Researcher: The target is a bacterial Mut7-C RNAse domain-containing protein: MKFIVDKMLGRLAKWLRLFGYDTVYFTEGSDKELVFESVRQQRILLTRDKGISKRKPLKIIFINSEKFAEQIEQLKSDLKIEIDTKKIFTRCIKCNTPLEKIEKEKVKDKVPPYTFETHDDFSYCPKCNKIYWQGSHIELAEKIIEKWQ

The starting 92-residue minibinder is: NPPTEEEKARNRRLLEHGKQLFEEAMEKLNEIADKDPSAVDDDDMDDLFDIGQLPGSFIPPNLTEEDMELIQEIKDANEELLAKLERIMEAQ

Backbone model:
Amino acid sequence: MKFIVDKMLGRLAKWLRLFGYDTVYFTEGSDKELVFESVRQQRILLTRDKGISKRKPLKIIFINSEKFAEQIEQLKSDLKIEIDTKKIFTRCIKCNTPLEKIEKEKVKDKVPPYTFETHDDFSYCPKCNKIYWQGSHIELAEKIIEKWQ
Amino acid sequence: NPPTEEEKARNRRLLEHGKQLFEEAMEKLNEIADKDPSAVDDDDMDDLFDIGQLPGSFIPPNLTEEDMELIQEIKDANEELLAKLERIMEAQ
């Protein structure tokens, strides 16, 4: 299940990427270009712009709320999306690229010493070189998921 | 075995650095929290997710009594940080 979101839904795009969903954040271009890319890439378009026509083969969800928790509840209801904490940080939040494992020894000088000494498993984005690891975000994501259930 | 002087120095530097990381993260959260929710931009969201990656808790072996106080300070800072991060995320 792949998504494309318009510029009004940037926060949703970041969260969907955090949960491991392939999500394009479309920030530049016309509505016609957005629809074209949605169909071309076989993505579900998420938008709050009800001016966009519902025409086959476009797959579109009109997001009703500005609040993230309500947006997720709508996606769970409409698309049966699952939020799995095992998929958190499997995809780069900044550039949507799948993360790759990196040997701990290679990150020694690229992360804070406290982080290096307290973690064994690291990942990186091969496009933007951002380093990721499992930290307090698992605990935070679990608390947020429980509240947004 | 009791810790060597080298191990004691390393553990203290590590814990002091950990404390500094949580203090810097809290300052960044405070800056974001002072913004109107509509002014929170993509860079702020990236920073919030980076802060969520901070290490939870890890206690190195062979701590001194002085290091145990620093460990407690780090634990308290982490709890405060997570509580504030949760409130900011809920305000979206």

What does the site look like?

Modeller: Binder helix 2 lies against target K14, W15, L18 and I93 and reaches F89, Y132 and W133. Helix 1 meets target P112, P113, Y114 and E117, while helix 3 touches target L140 and K147. All structures and outcomes here are computed predictions, untested by experiment.

Researcher: With the start as the reference, what does F22L/P55V do?

Modeller: It is predicted to be tolerated, without gain, so the reference stays. Binder position 22 loses a marginal contact with target Y114, and loop position 55 trades target Y114 and H119 for S136.

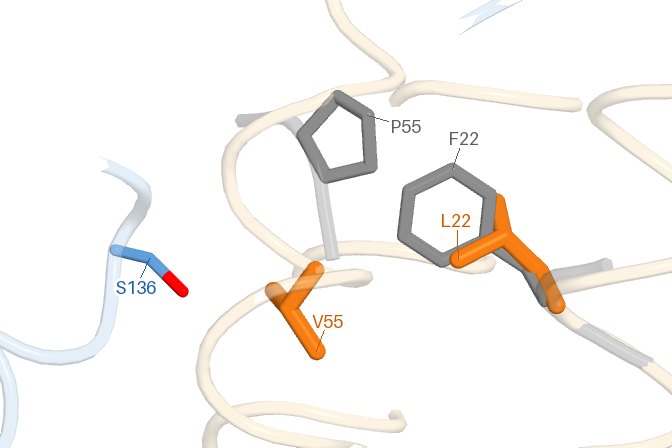
P55V and F22L near target S136, with the old binder overlaid on the new pose, old side chains gray, new ones orange and target residues blue. Throughout, dashed lines are the polar contacts of just the one model drawn; the description keeps to bonds found in a majority of the models.

Researcher: And L14R/F49Y?

Modeller: A large predicted loss. Originally, binder L14 rests against target Y114 and E117, and F49 against target K14, W15, L18 and I93. The mutant cannot be placed reliably, though added polarity at two nonpolar contacts may be the cause.

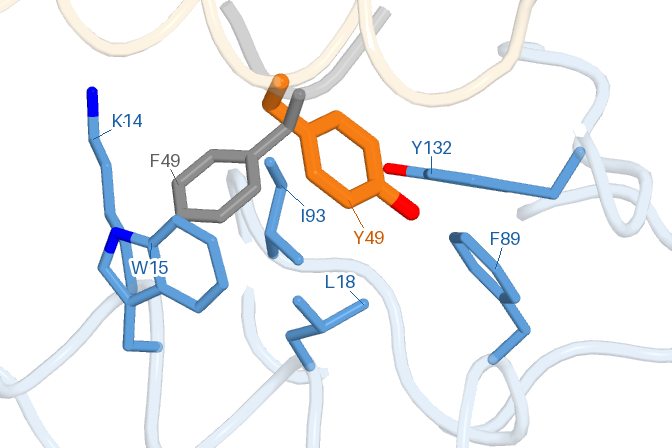
F49Y with target K14, W15, L18, F89, I93 and Y132.

Researcher: What about H17E/F58Y?

Modeller: It comes out behind in the prediction. Binder position 17 lets go of target P112 and P113, while Y58 keeps target T118 and adds a backbone hydrogen bond with Y114. The pose shifts and binder L14 and L21 lose contacts, which may outweigh those gained.

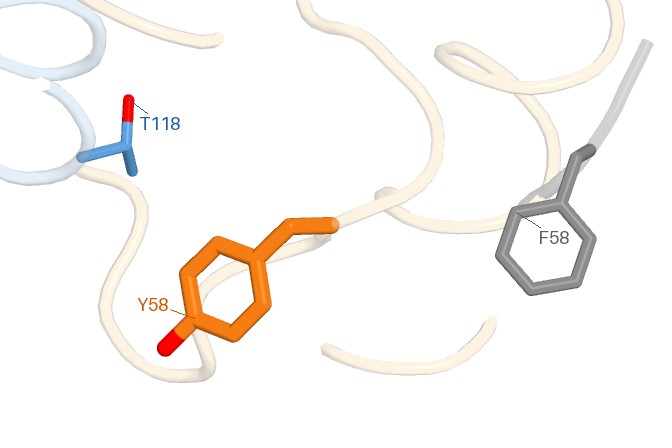
F58Y near target T118, with the old binder overlaid on the new pose.

Researcher: How does F49Y/L54M fare?

Modeller: The modelled interface deteriorates. In the reference, binder F49 occupies its largely hydrophobic patch and L54 hydrogen-bonds through its backbone to target S136. The mutant's placement is too uncertain to say what survives.

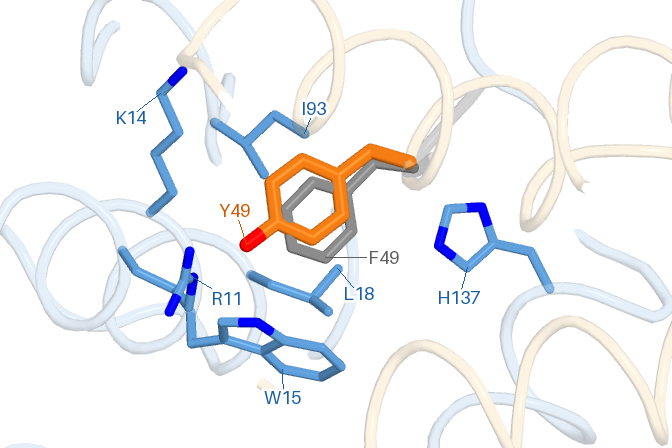
F49Y with target R11, K14, W15, L18, I93 and H137.

Researcher: And F49A/L54Y?

Modeller: It is predicted to be severely damaging, with no dependable binding arrangement. Alanine removes the ring that meets target W15 and L18, a plausible cost, but the bulky tyrosine could also contribute.

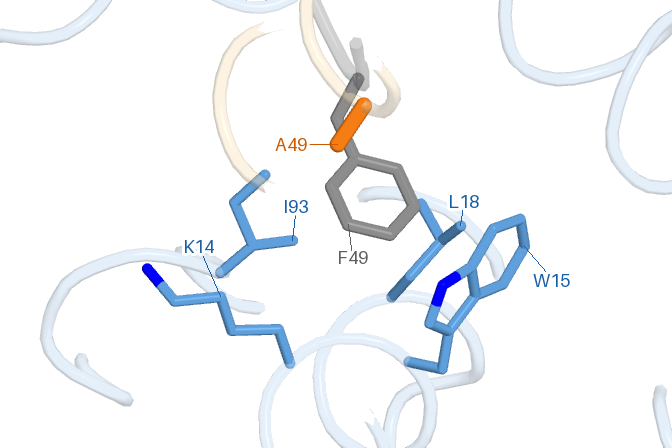
F49A with target K14, W15, L18 and I93.

Researcher: What happens with G18Y/Q53T?

Modeller: It falls far behind in the prediction, and its pose is unreliable. Binder G18 originally grazes target Y114, so a ring there may crowd the interface. Threonine may also be too short to replace Q53 against target F89, Y132 and W133.

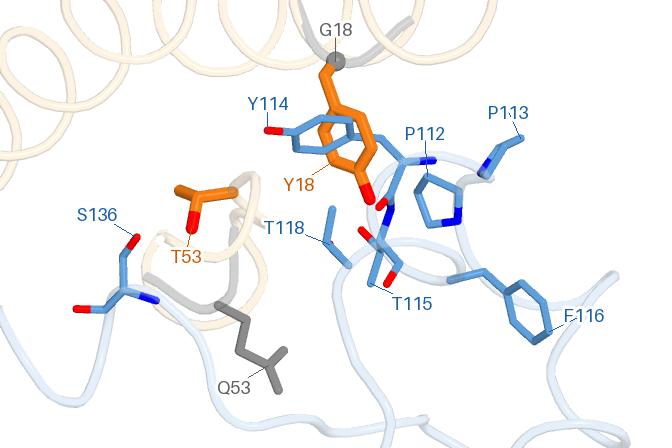
Q53T and G18Y overlaid on the earlier pose, with target P112 to F116, T118 and S136.

Researcher: What about F49W/G56N?

Modeller: A predicted loss. Binder W49 keeps the phenylalanine's partners and adds target H137, while position 56 swaps a hydrogen bond to target S136 for one to E139. Binder P37 and V40 lose their backbone bonds to target R11, which might explain it, although Q92 gains one.

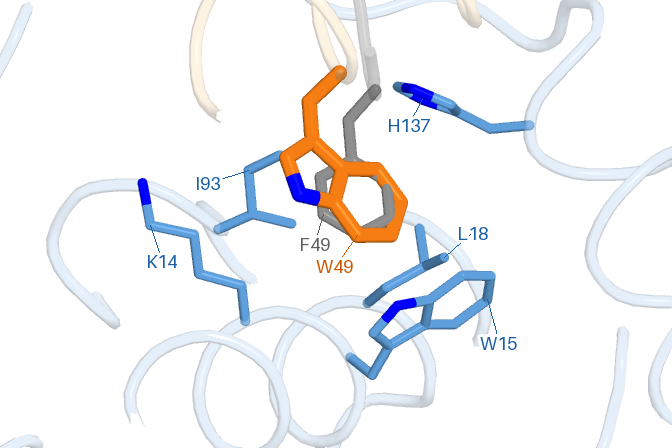
F49W with target K14, W15, L18, I93 and H137.

Researcher: And V40Q/E86W?

Modeller: The prediction is essentially unchanged, and the start remains the reference. Binder position 40 loses its backbone bond to target R11. Position 86 exchanges a salt bridge with target K147 for contact with I144, so nonpolar packing may compensate.

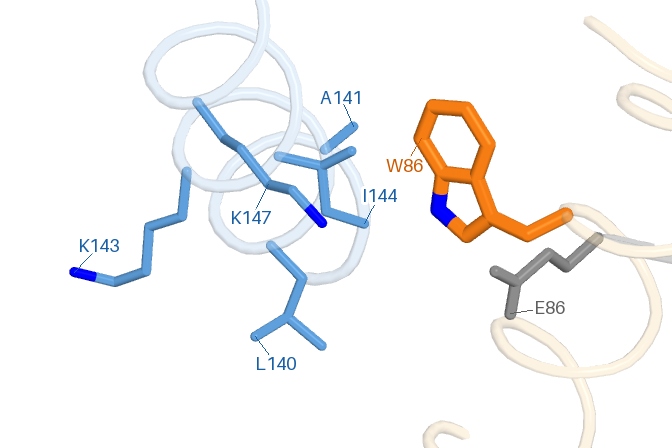
E86W with target L140, A141, K143, I144 and K147.

Researcher: What does H17D/Q53M do?

Modeller: The modelled interface improves, and this mutant becomes the reference. Binder D17 only brushes target P113 and Y114, having left P112. M53 keeps target F89, Y132 and W133, giving up one hydrogen bond to W133 but adding a backbone bond with H137. A flexible, nonpolar chain plausibly suits those aromatics, though neither substitution is isolated.

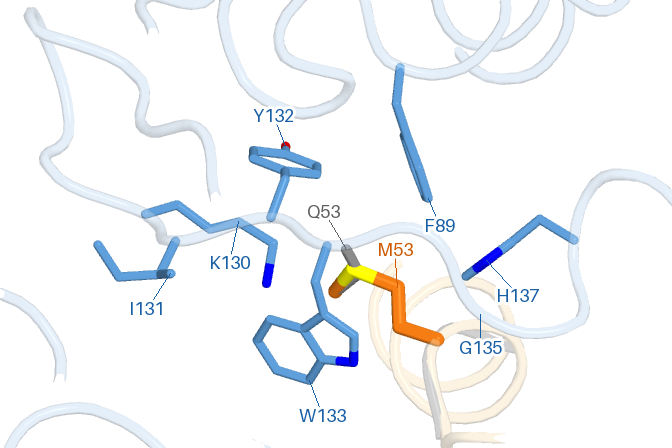
Q53M with target F89, K130, I131, Y132, W133, G135 and H137.

Researcher: From there, how does M53I/Q92D fare?

Modeller: It is predicted to be damaging. Binder I53 loses target F89 and Y132 and only skims W133, suggesting that a short, branched chain lacks the reach. Position 92 moves from target R11 to K67, and the bonds from binder P37 and V40 to R11 disappear too.

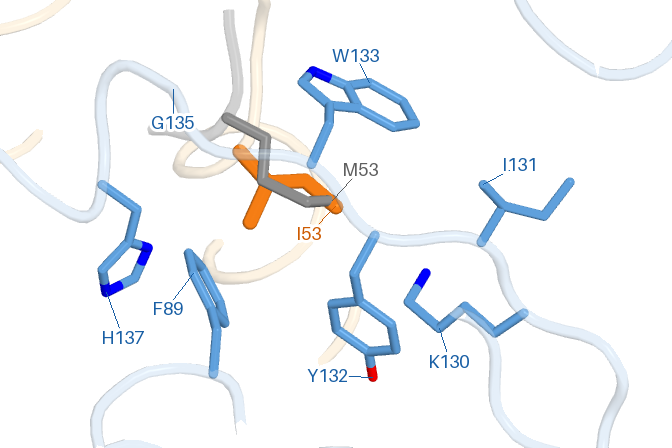
M53I with target F89, K130, I131, Y132, W133, G135 and H137.

Researcher: And M53Q/M89E?

Modeller: This mutant comes out behind in the prediction. Binder Q53 recovers its original contacts but lacks the bond to target H137. E89 keeps target W15, leaves I144 and forms a salt bridge with R11, which again loses binder P37 and V40. Either substitution could be responsible.

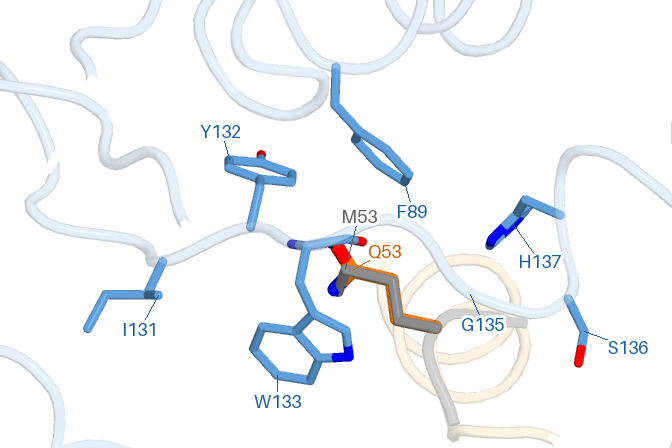
M53Q with target F89, I131, Y132, W133, G135, S136 and H137.

Researcher: What about L54V/F58I?

Modeller: A predicted gain, making this the reference. The local contacts don't explain it: binder position 54 has no lasting target partner before or after, and position 58 loosens its contact with target T118. Elsewhere, binder D42 gains a hydrogen bond to target Y25 and G52 one to S136, perhaps through a small readjustment.

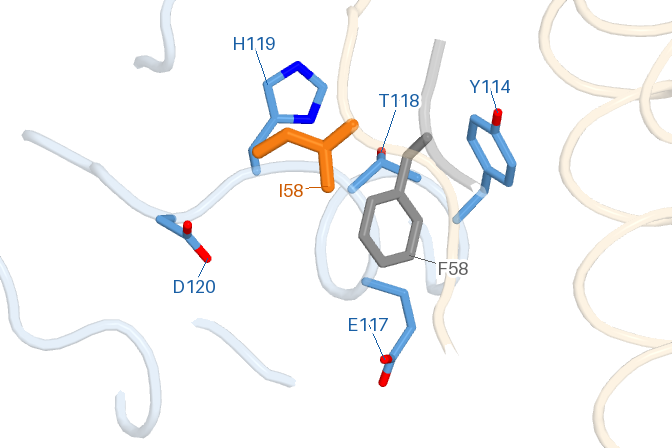
F58I with target Y114, E117, T118, H119 and D120.

Researcher: What happens with L21I/F49Y?

Modeller: The modelled interface deteriorates sharply. Binder position 21 still touches target P112, but Y49 retains only target I93, losing K14, W15, L18 and the bond to H137. That points to the hydroxyl fitting this patch poorly, although F49Y never appears alone.

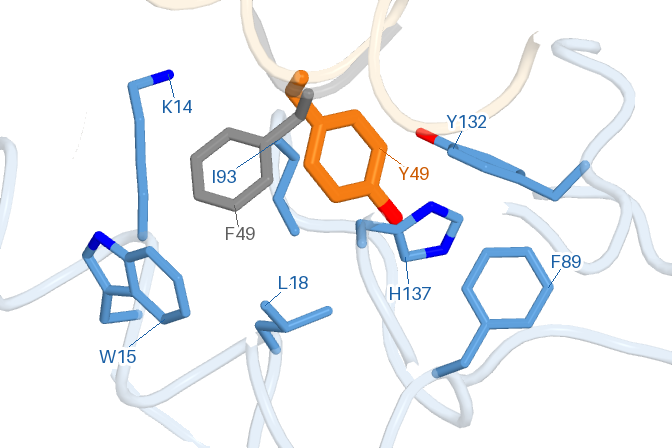
F49Y with target K14, W15, L18, F89, I93, Y132 and H137.

Researcher: And I58M/E86M?

Modeller: It comes out ahead in the prediction and becomes the reference. Binder M58 restores firmer contact with target T118. Position 86 gives up the salt bridge it has by now formed with target K143, and lies along E139, L140 and K143. Methionine may suit the leucine and the nonpolar stems of its charged neighbours.

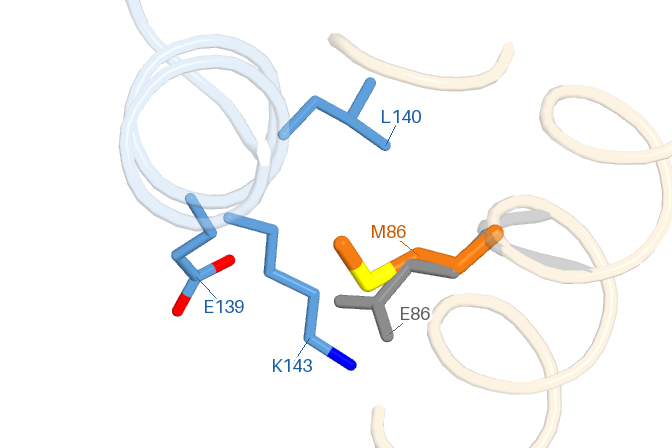
E86M with target E139, L140 and K143.

Researcher: How does G18A/F22W do?

Modeller: A predicted loss. Binder A18 meets target Y114 more fully than glycine does, and W22 touches it as phenylalanine does, but binder I74 loses it. The added bulk may disturb how the helices surround that tyrosine.

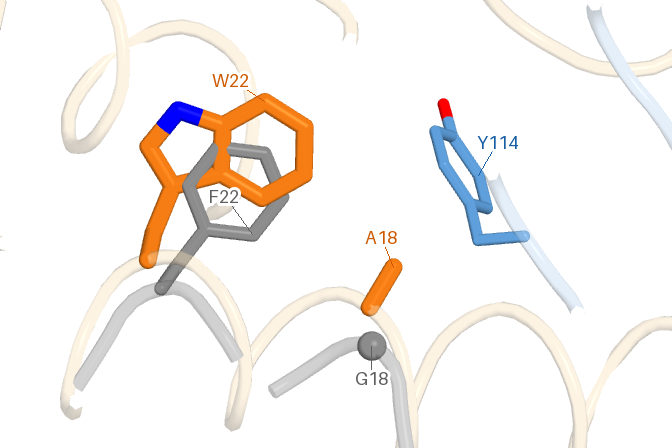
G18A and F22W with target Y114.

Researcher: What about L85I/E90L?

Modeller: The pair is predicted to be damaging. Binder position 85 goes from grazing target S136 to contacting L140, and position 90 trades its salt bridge with target K147 for contact with I144. The new packing may not repay the lost charge pair.

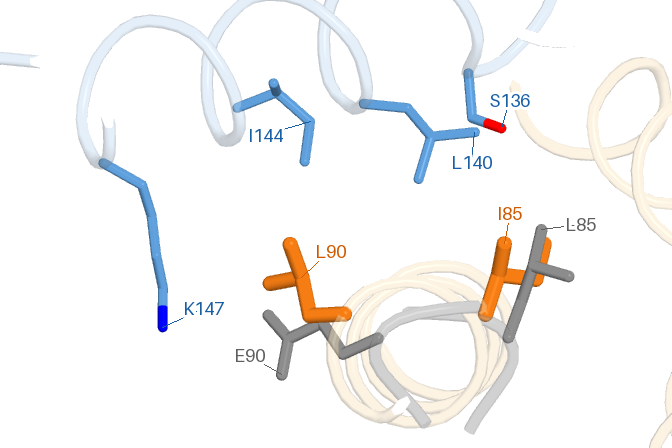
E90L and L85I with target S136, L140, I144 and K147.

Researcher: Which design is best overall?

Modeller: The one carrying H17D/Q53M/L54V/F58M/E86M, which is far ahead of the start in the prediction and has a confidently modelled interface: NPPTEEEKARNRRLLEDGKQLFEEAMEKLNEIADKDPSAVDDDDMDDLFDIGMVPGSMIPPNLTEEDMELIQEIKDANEELLAKLMRIMEAQ

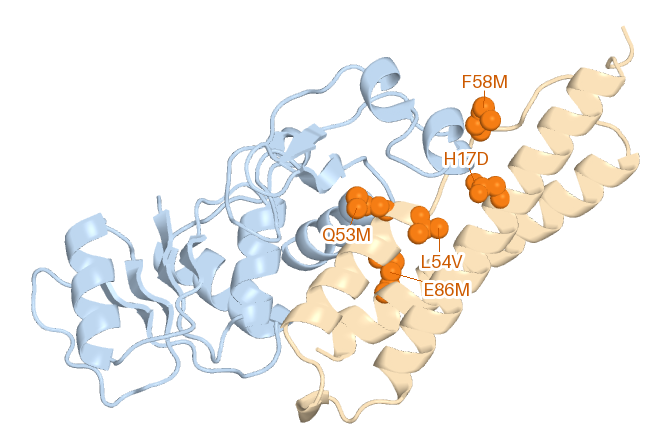
The final complex, with the target pale blue, the binder pale orange and side chains that differ from the start as orange spheres.

Researcher: What does this target want from a binder?

Modeller: Since the substitutions come in pairs, individual preferences are inferences. The predictions favor phenylalanine at binder 49, against target K14, W15, L18 and I93, and a long, unbranched, nonpolar chain at binder 53, against target F89, Y132 and W133. Methionine also appears to suit binder 58, beside target T118, and binder 86, along target L140. Around target Y114, they favor keeping binder L14, L21 and F22, with a small residue at 18.

Polar contacts frame this packing: binder R10, D46, D50 and E90 pair with target E117, K14, K130 and K147 respectively. Binder D42 bonds to target Y25, and the binder backbone engages target R11, W133, S136 and H137.

The predictions argue against tyrosine, tryptophan or alanine at binder 49, short branched chains at 53, extra bulk at 18, and giving up the salt bridge at 90.